# Fitting a nanobody to an RCK C-terminal domain

A patch of exposed β-strands poses a double problem: its greasy side chains need covering, while its backbone edges and nearby charges need partners or access to water. The target here, an RCK C-terminal domain-containing protein from a Clostridiales bacterium, offered such a patch to a nanobody. All structures and binding effects below were computed, and none was checked by experiment.

Target sequence: MKNNKKAEEESESSGKIIIEVPVCADSQIDNKMLKDIKLPENCLVVSIKRGNKEIIPRGNVLIKSGDILILLVNEKEEALMKERLLNMTGKPII

Starting nanobody: QVQLQESGGGLVQAGGSLRLSCAASGSSISDLYAGWYRQAPGKQREFVAISDSSFGIAAGSVKGRFTISRDNAKNTVYLQMNSLEPEDTAVYYCNVRENYDYYWGQGTQVTVSA

The predicted pose of the binder on its target:
């Protein structure tokens, strides 16, 4: 099996997946508007869960700690992209 | 400027299937993300599925049962819903988005009876 290229198992959705990423206090994106956040290339927020609510991710929505971001990312880059996103949502801006 | 018209909703028995259509006019959707959201009584509008010209994916809660697709020549997005459950009862809204600006249809009611 050459290389675990999961993207080849496909593939109705062929090349993208949805992941969930929690937002921590004092992260790079806490208290920023979605339009002002510089997300990695090929990431798209499709929903935000806040407590029992689901918020449409319009550009003027302020991201808050405790939010769970629901993101569309490339399947081939899932592990790397998740790591990058967790750095943005779990660490202070350096 | 883009206008969206959903169709295909209705009453269906649990375990049944239904196909929703969303016809866009006023602008081409071929370069836009298009998707489906739904709103059950007393709840917030929630994400169901999203597509672009080359892929589609459904939310985890309906993955394996719902499939989004599109026909760019007809400027139309579809939602195939299989193995429907009463919990899928909701108004289904089509949307397109430019970055973080959303354009919505008026919704189509789907009712799943036991």
């Amino acid at each position: 099996m050459k290389n675990n290229k999961k993207a080849e198992e496909e593939s109705e959705s062929s090349g993208k997946i949805i992941i969930e990423v929690p937002v921590c206090a004092d992260s790079q994106i806490d208290n920023k508007m979605l339009k002002d956040i510089k997300l990695p290339e090929n990431c798209l927020v499709v929903s935000i869960k806040r407590g029992n609510k689901e918020i449409i991710p319009r550009g003027n929505v302020l991201i808050k700690s405790g939010d769970i971001l629901i993101l569309l990312v490339n399947e081939k880059e899932e592990a790397l992209m998740k790591e990058r996103l967790l750095n943005m949502t779990g660490k202070p801006i350096i | 400027q883009v206008q969206l018209q959903e169709s295909g909703g209705g009453l269906v028995q649990a375990g049944g299937s239904l196909r929703l259509s969303c016809a866009a006019s006023g602008s081409s959707i071929s370069d836009l993300y298009a998707g489906w959201y739904r709103q059950a009584p007393g709840k917030q509008r929630e994400f169901v599925a999203i597509s672009d010209s080359s892929f589609g994916i459904a939310a985890g809660s309906v993955k394996g049962r719902f499939t989004i697709s599109r026909d760019n020549a007809k400027n139309t997005v579809y939602l195939q819903m299989n193995s429907l459950e009463p919990e899928d009862t909701a108004v289904y809204y089509c949307n397109v988005r430019e970055n973080y600006d959303y354009y919505w249809g008026q919704g189509t009611q789907v009712t799943v009876s036991a």

Numbering runs sequentially along each chain, not by an antibody scheme. Substitutions always refer to the binder, and each step was compared with the parent sequence, the best design up to that point.

## CDR2 and CDR3 on the strands and loops

Step 1 made I57Q+Y102R. In CDR2, I57 had rested on target I17 and I18; in CDR3, Y102 had lain against target I56, P57 and R58. In the model, the pair appeared to leave the binder much worse at binding, and no reliable pose emerged. Glutamine may have suited the isoleucines poorly, and arginine may have been repelled by target R58.

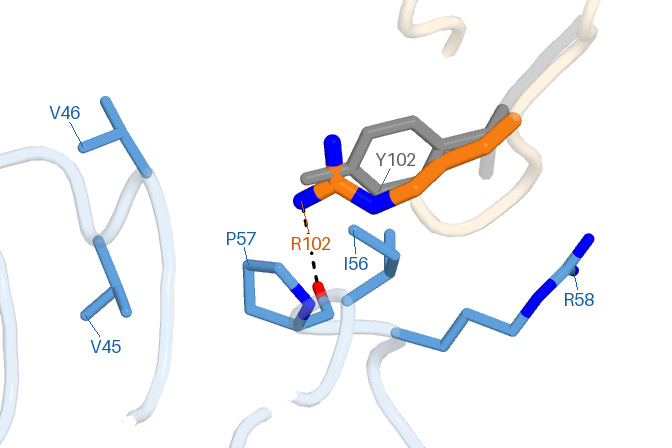
Y102R near target I56, P57 and R58, with the old side chain gray, the new one orange and target residues blue. The close-ups each come from a single predicted structure, whose polar contacts are dashed; the text goes by what most predictions agree on, which may be fewer bonds.

Step 2 revisited the same residues and contacts with I57V+Y102L. Engineered into the parent sequence, these tightened predicted binding. V57 met target I18 and L72, while L102 only grazed the old tyrosine's partners. Binder Y33 also reached target L72, and F55 shifted from it to target G15. Smaller hydrophobic side chains may have let the surfaces settle together. Both substitutions were carried forward.

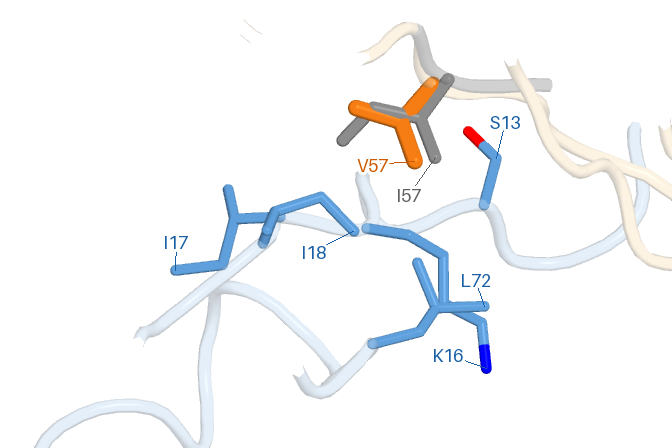
I57V among target K16, I17, I18 and L72.

## The hydrophobic patch around target L44

Step 3 made Y33F+I50T. CDR1's Y33 had covered target L44 and L72, and CDR2's I50 had touched target V46 and L72. The resulting binder was predicted to be far looser, and could not be placed with confidence. Losing a hydroxyl that had bonded to target K16 in the starting design, or adding one to a greasy patch, could each have been responsible.

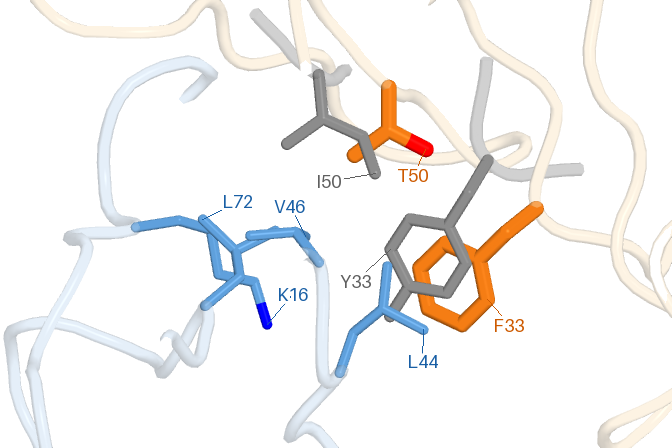
Y33F+I50T beside target K16, L44, V46 and L72.

Step 4 made R97Y+N99G in CDR3. R97 had touched target L44 and hydrogen-bonded to the backbone of target V45; N99 had no lasting contact. This variant bound more tightly in the prediction. Y97 spanned target L44 and P57, I50 reached target L44, and Y100 gained a backbone-to-backbone hydrogen bond with target G59. The ring plausibly covered this nonpolar surface better, while glycine may have eased the loop's turn. Both were kept.

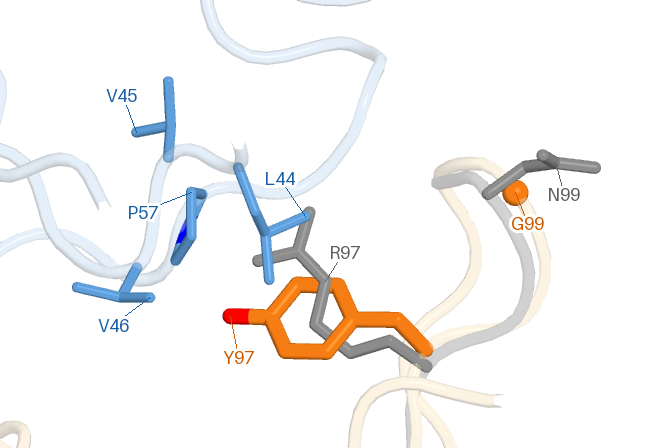
R97Y+N99G with target L44, V45, V46 and P57.

## The edges of the site

Step 5 made F55Y+L102I. CDR2's F55 had lain along target E12, S14 and G15, and L102 against target P57 and R58. Afterward, the computed affinity was about the same. Y55 ran along target S13 to K16 and hydrogen-bonded to the S13 backbone, while I102 kept leucine's partners. A bond at this edge may merely have replaced one with water. The parent sequence stayed.

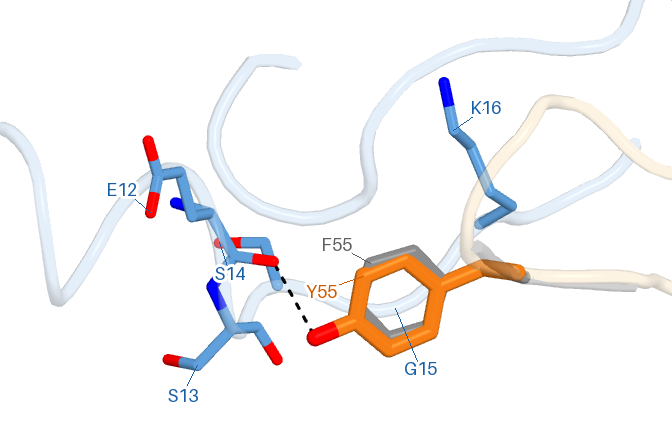
F55Y along target E12 to K16.

Step 6 made V57F+Y100A. V57 had touched target K16, I18 and L72. CDR3's Y100 had contacted target L34, K35 and G59, besides its backbone bond. The variant's predicted affinity was far below that of the parent sequence, with no dependable pose. Phenylalanine may have crowded the valine's niche, and alanine would have left most of the tyrosine's surface uncovered.

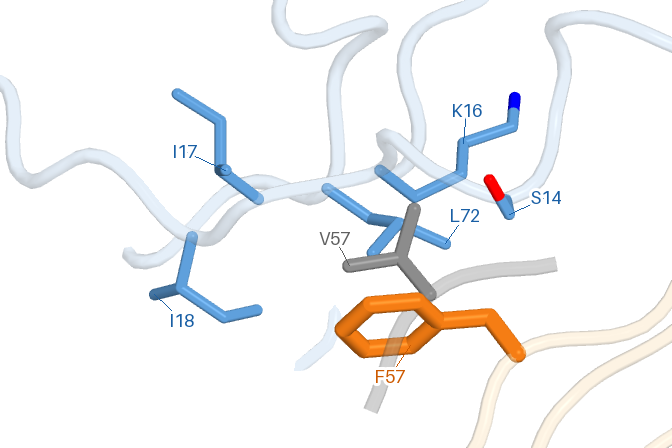
V57F near target K16, I18 and L72.

## CDR3 and the surface near target L34

Step 7 made Y97E+Y100W, replacing the ring on target L44 and P57 and the ring on target L34, K35 and G59. In the model, the binder appeared much worse at binding, and its placement was uncertain. Glutamate would have brought charge to a nonpolar surface, and tryptophan may have fitted badly despite being aromatic.

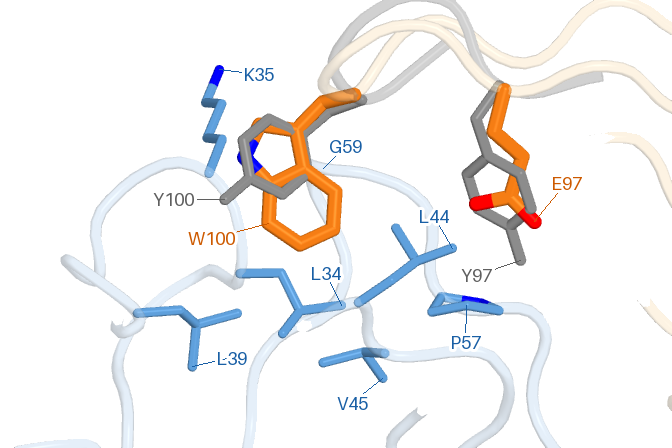
Y97E+Y100W with target L34, K35, L44, P57 and G59.

Step 8 made V57I+Y100K, at the valine on target K16, I18 and L72 and the tyrosine beside target L34. These substitutions greatly loosened predicted binding. I57 returned to target I17 and I18, and I50 lost target L44. K100 touched target K35 and bonded to its backbone, but gave up target L34 and G59. That polar contact was probably poor compensation for the ring.

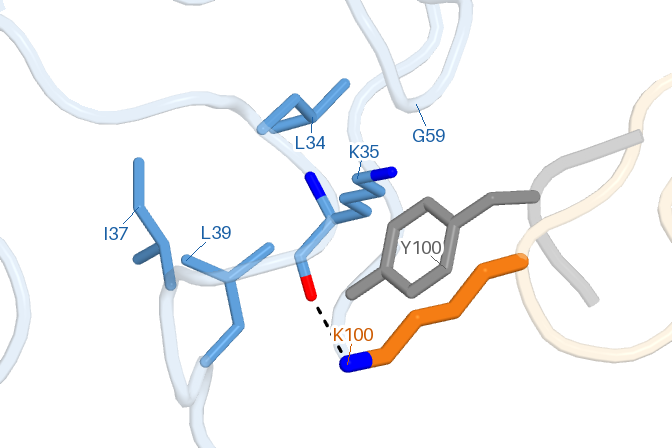
Y100K near target L34, K35 and G59.

Step 9 made Y100P+L102N. Y100 had held target L34, K35 and G59, and L102 had rested on target P57 and R58. The result was modeled as a far looser binder, without a credible pose. Proline lacks both an aromatic ring and a backbone NH and may have distorted the loop, while asparagine offered less nonpolar cover.

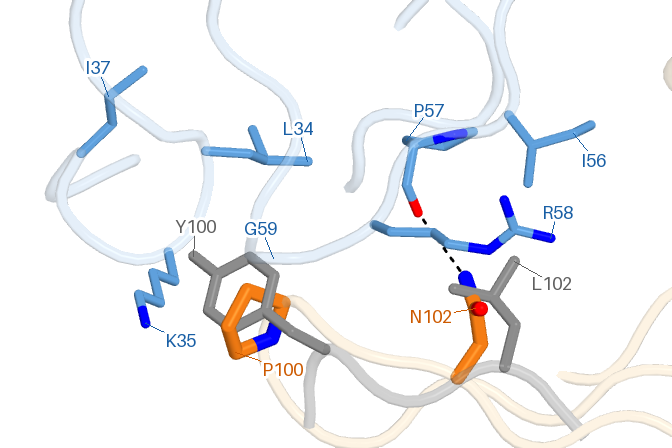
Y100P+L102N facing target L34, K35, P57, R58 and G59.

## Positions beside the contact surface

Step 10 made G56Y+A58F in CDR2, where neither residue had consistently touched the target. This variant was predicted to bind far less tightly. Y56 reached target E10 and made a backbone hydrogen bond to target S14, while F58 found no partner. I50 lost target L44, and Y100 traded its packing against target K35 and G59 for L39. The added bulk may have reshaped CDR2 and shifted the binder.

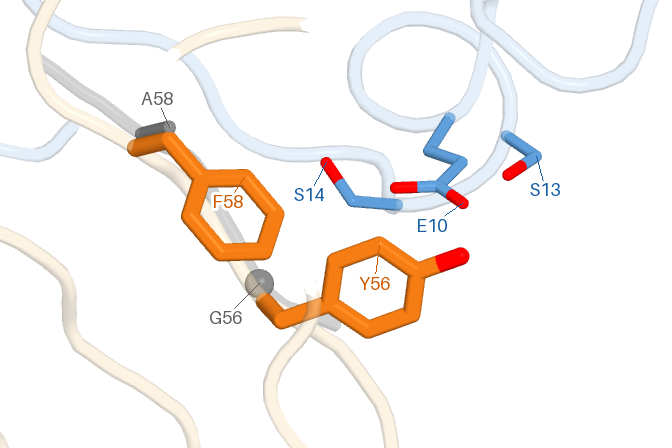
G56Y+A58F with target E10, S13 and S14.

Step 11 made D31G+A34T in CDR1, also at residues without stable target contacts. After these changes, the predicted affinity was higher. Neither new residue engaged the target, but Y100 moved onto target L39 and L44 and hydrogen-bonded to the V45 backbone. It gave up packing against target K35 and G59 while retaining its backbone bond to G59. The benefit was presumably indirect, and the contacts did not reveal which substitution caused it. Both were carried forward.

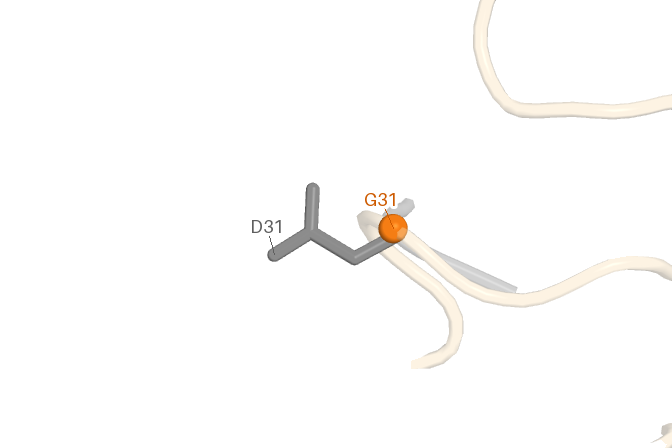
D31G, with no target residue close enough to be drawn.

## The tyrosines around target L44 and V45

Step 12 made Y33V+Y100L. Y33 had hydrogen-bonded to target K16 and covered target L44 and L72. Y100 had lain among target L34, L39, L44 and V45, bonding to the V45 and G59 backbones. The computed affinity fell far below that of the parent sequence, and no convincing pose was found. Hydrophobicity alone, without tyrosine's reach and hydroxyl, seemed insufficient at one or both sites.

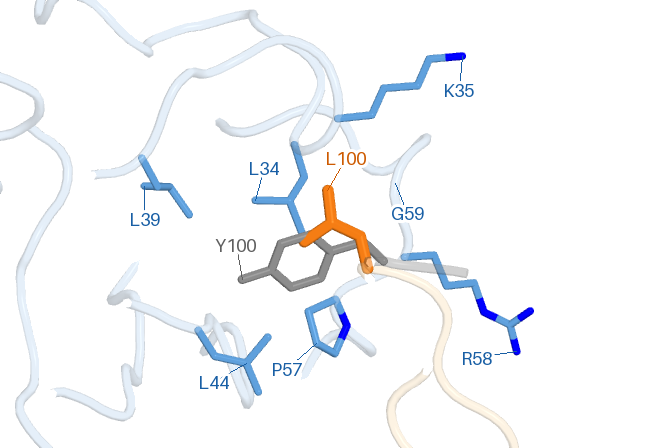
Y100L near target L34, L39, L44 and G59.

Step 13 made Y33Q+Y100R, at the same tyrosines bonded to target K16 and V45. In the model, this left the binder much worse at binding, with its pose unresolved. Both replacements could form hydrogen bonds, but flexible polar chains probably covered the target's leucines poorly.

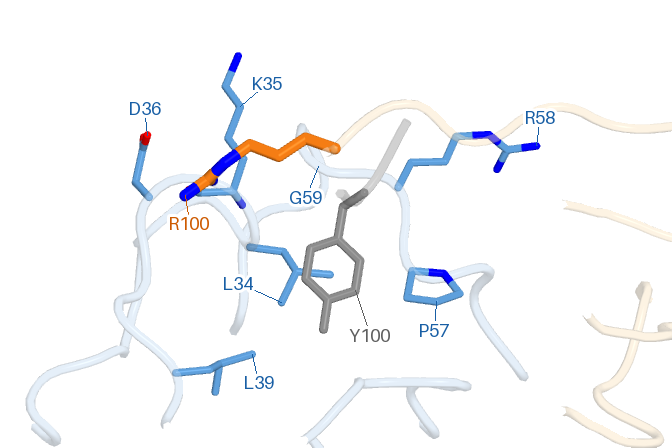
Y100R, laid onto the earlier design's pose, near target L34, K35, L39 and R58.

Step 14 made F55Y+Y97A. F55 had touched target G15 and K16; Y97 had covered target L44 and P57 and now also bonded to the V45 backbone. The pair sharply loosened predicted binding. Y55 lay along target S13 to K16, but A97 made no lasting contact. Y33 lost its bond to target K16, and Y100 slipped off target L39 and L44. Since F55Y had been tolerated in step 5, removing the ring at 97 was the likelier cause.

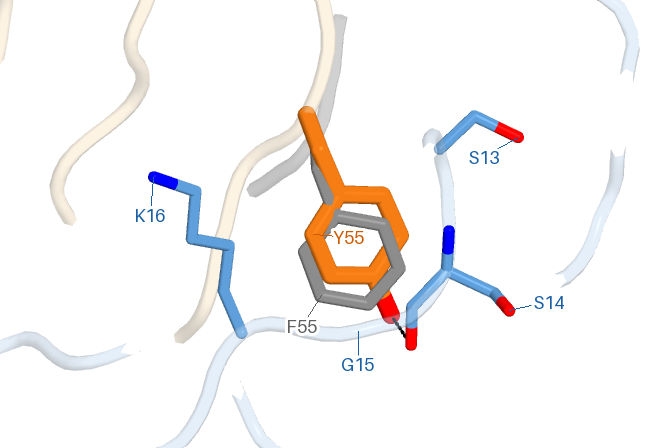
F55Y beside target S13 to K16.

Step 15 made V57I+Y97N, at the valine on target K16, I18 and L72 and the tyrosine on target L44 and P57. The result was predicted to be a looser binder, though the loss was more moderate. I57 again settled on target I17 and I18, N97 only brushed target L44 and V45, and L102 moved from target P57 to R58. Asparagine was probably too short to replace the ring, although isoleucine may have contributed.

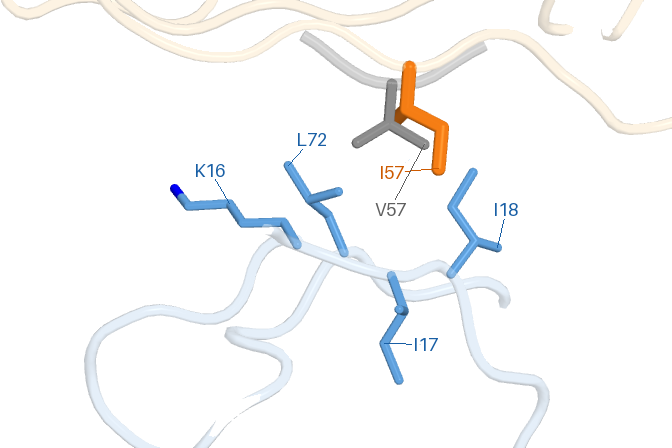
V57I among target K16, I17, I18 and L72.

Step 16 made Y33R+Y100F, altering the tyrosines that had bonded to target K16 and V45 and flanked target L44. This variant bound far less tightly in the prediction. R33 still touched target L44 but placed positive charge near target K16, whose salt bridge with binder D52 disappeared. F100 kept the backbone bond to target G59 but sat on target L34, K35 and G59, with no hydroxyl for V45. Repulsion and the lost bonds could both have mattered.

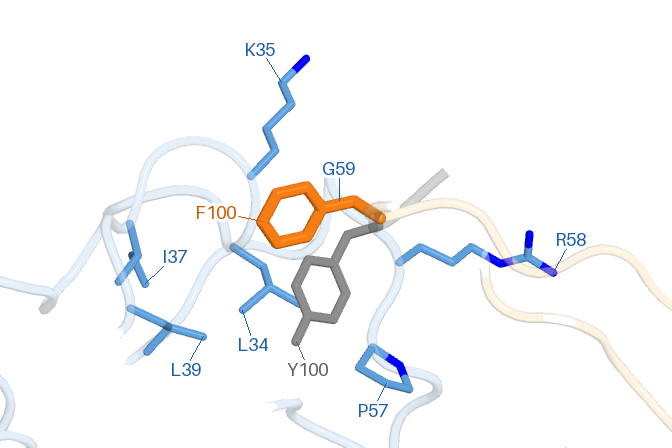
Y100F near target L34, K35, L39 and G59.

Step 17 made Y33Q+Y100Q at those same tyrosines, with their leucine contacts and hydrogen bonds. Afterward, the predicted affinity was far lower. Q33 retained only target L44, and Q100 touched target L34 and V45; the tyrosines' hydrogen bonds were gone. I50 lost target L44 and V57 lost target K16, suggesting that the smaller amides also unsettled their neighbors.

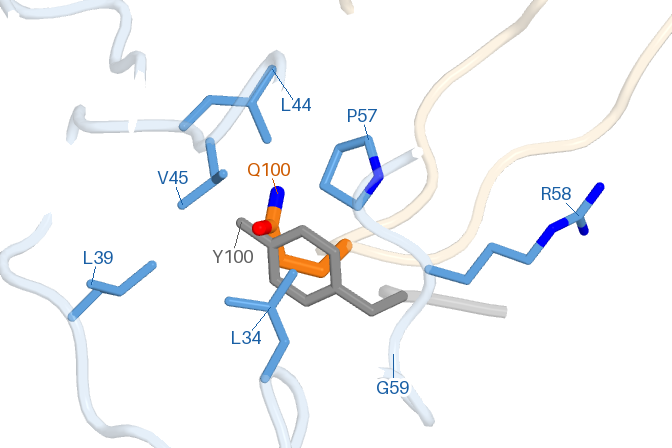
Y100Q near target L34, L39, L44 and V45.

## What the target wants from a binder

The best design came from step 11 and carried D31G+A34T+I57V+R97Y+N99G+Y102L. It was predicted to bind far better than the starting nanobody, with a confidently modeled interface.

Final sequence: QVQLQESGGGLVQAGGSLRLSCAASGSSISGLYTGWYRQAPGKQREFVAISDSSFGVAAGSVKGRFTISRDNAKNTVYLQMNSLEPEDTAVYYCNVYEGYDLYWGQGTQVTVSA

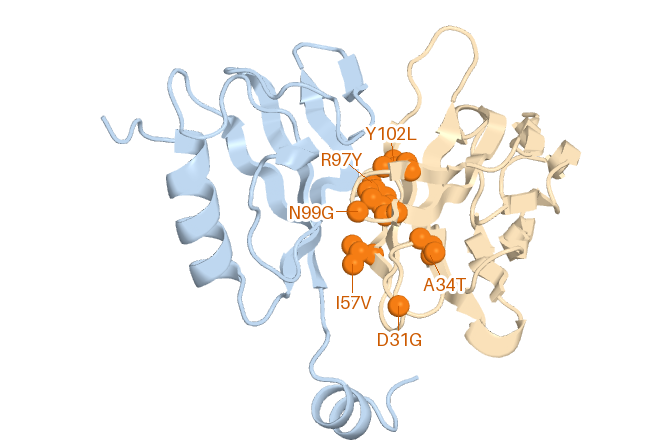
The final complex, with the target pale blue, the binder pale orange and side chains that differ from the start as orange spheres.

The predictions favored tyrosines at binder positions 33, 97 and 100, where rings covered the surface around target L44 while hydrogen bonds reached target K16 and the V45 backbone. They favored compact hydrophobic residues alongside: I50 on target V46, V57 on target I18 and L72, and leucine or isoleucine at 102 on target P57. Position 55 accepted phenylalanine or tyrosine, and D52 paired with target K16. Framework residues Y37, F47 and W104, never varied, completed the cover over target I18, V46 and I56.

The models disfavored replacing the three tyrosines, adding bulk at binder positions 56 to 58, putting polar groups on the hydrophobic patch, and placing positive charge beside target K16 or R58. Because every step changed two residues, these preferences for individual positions remained inferences.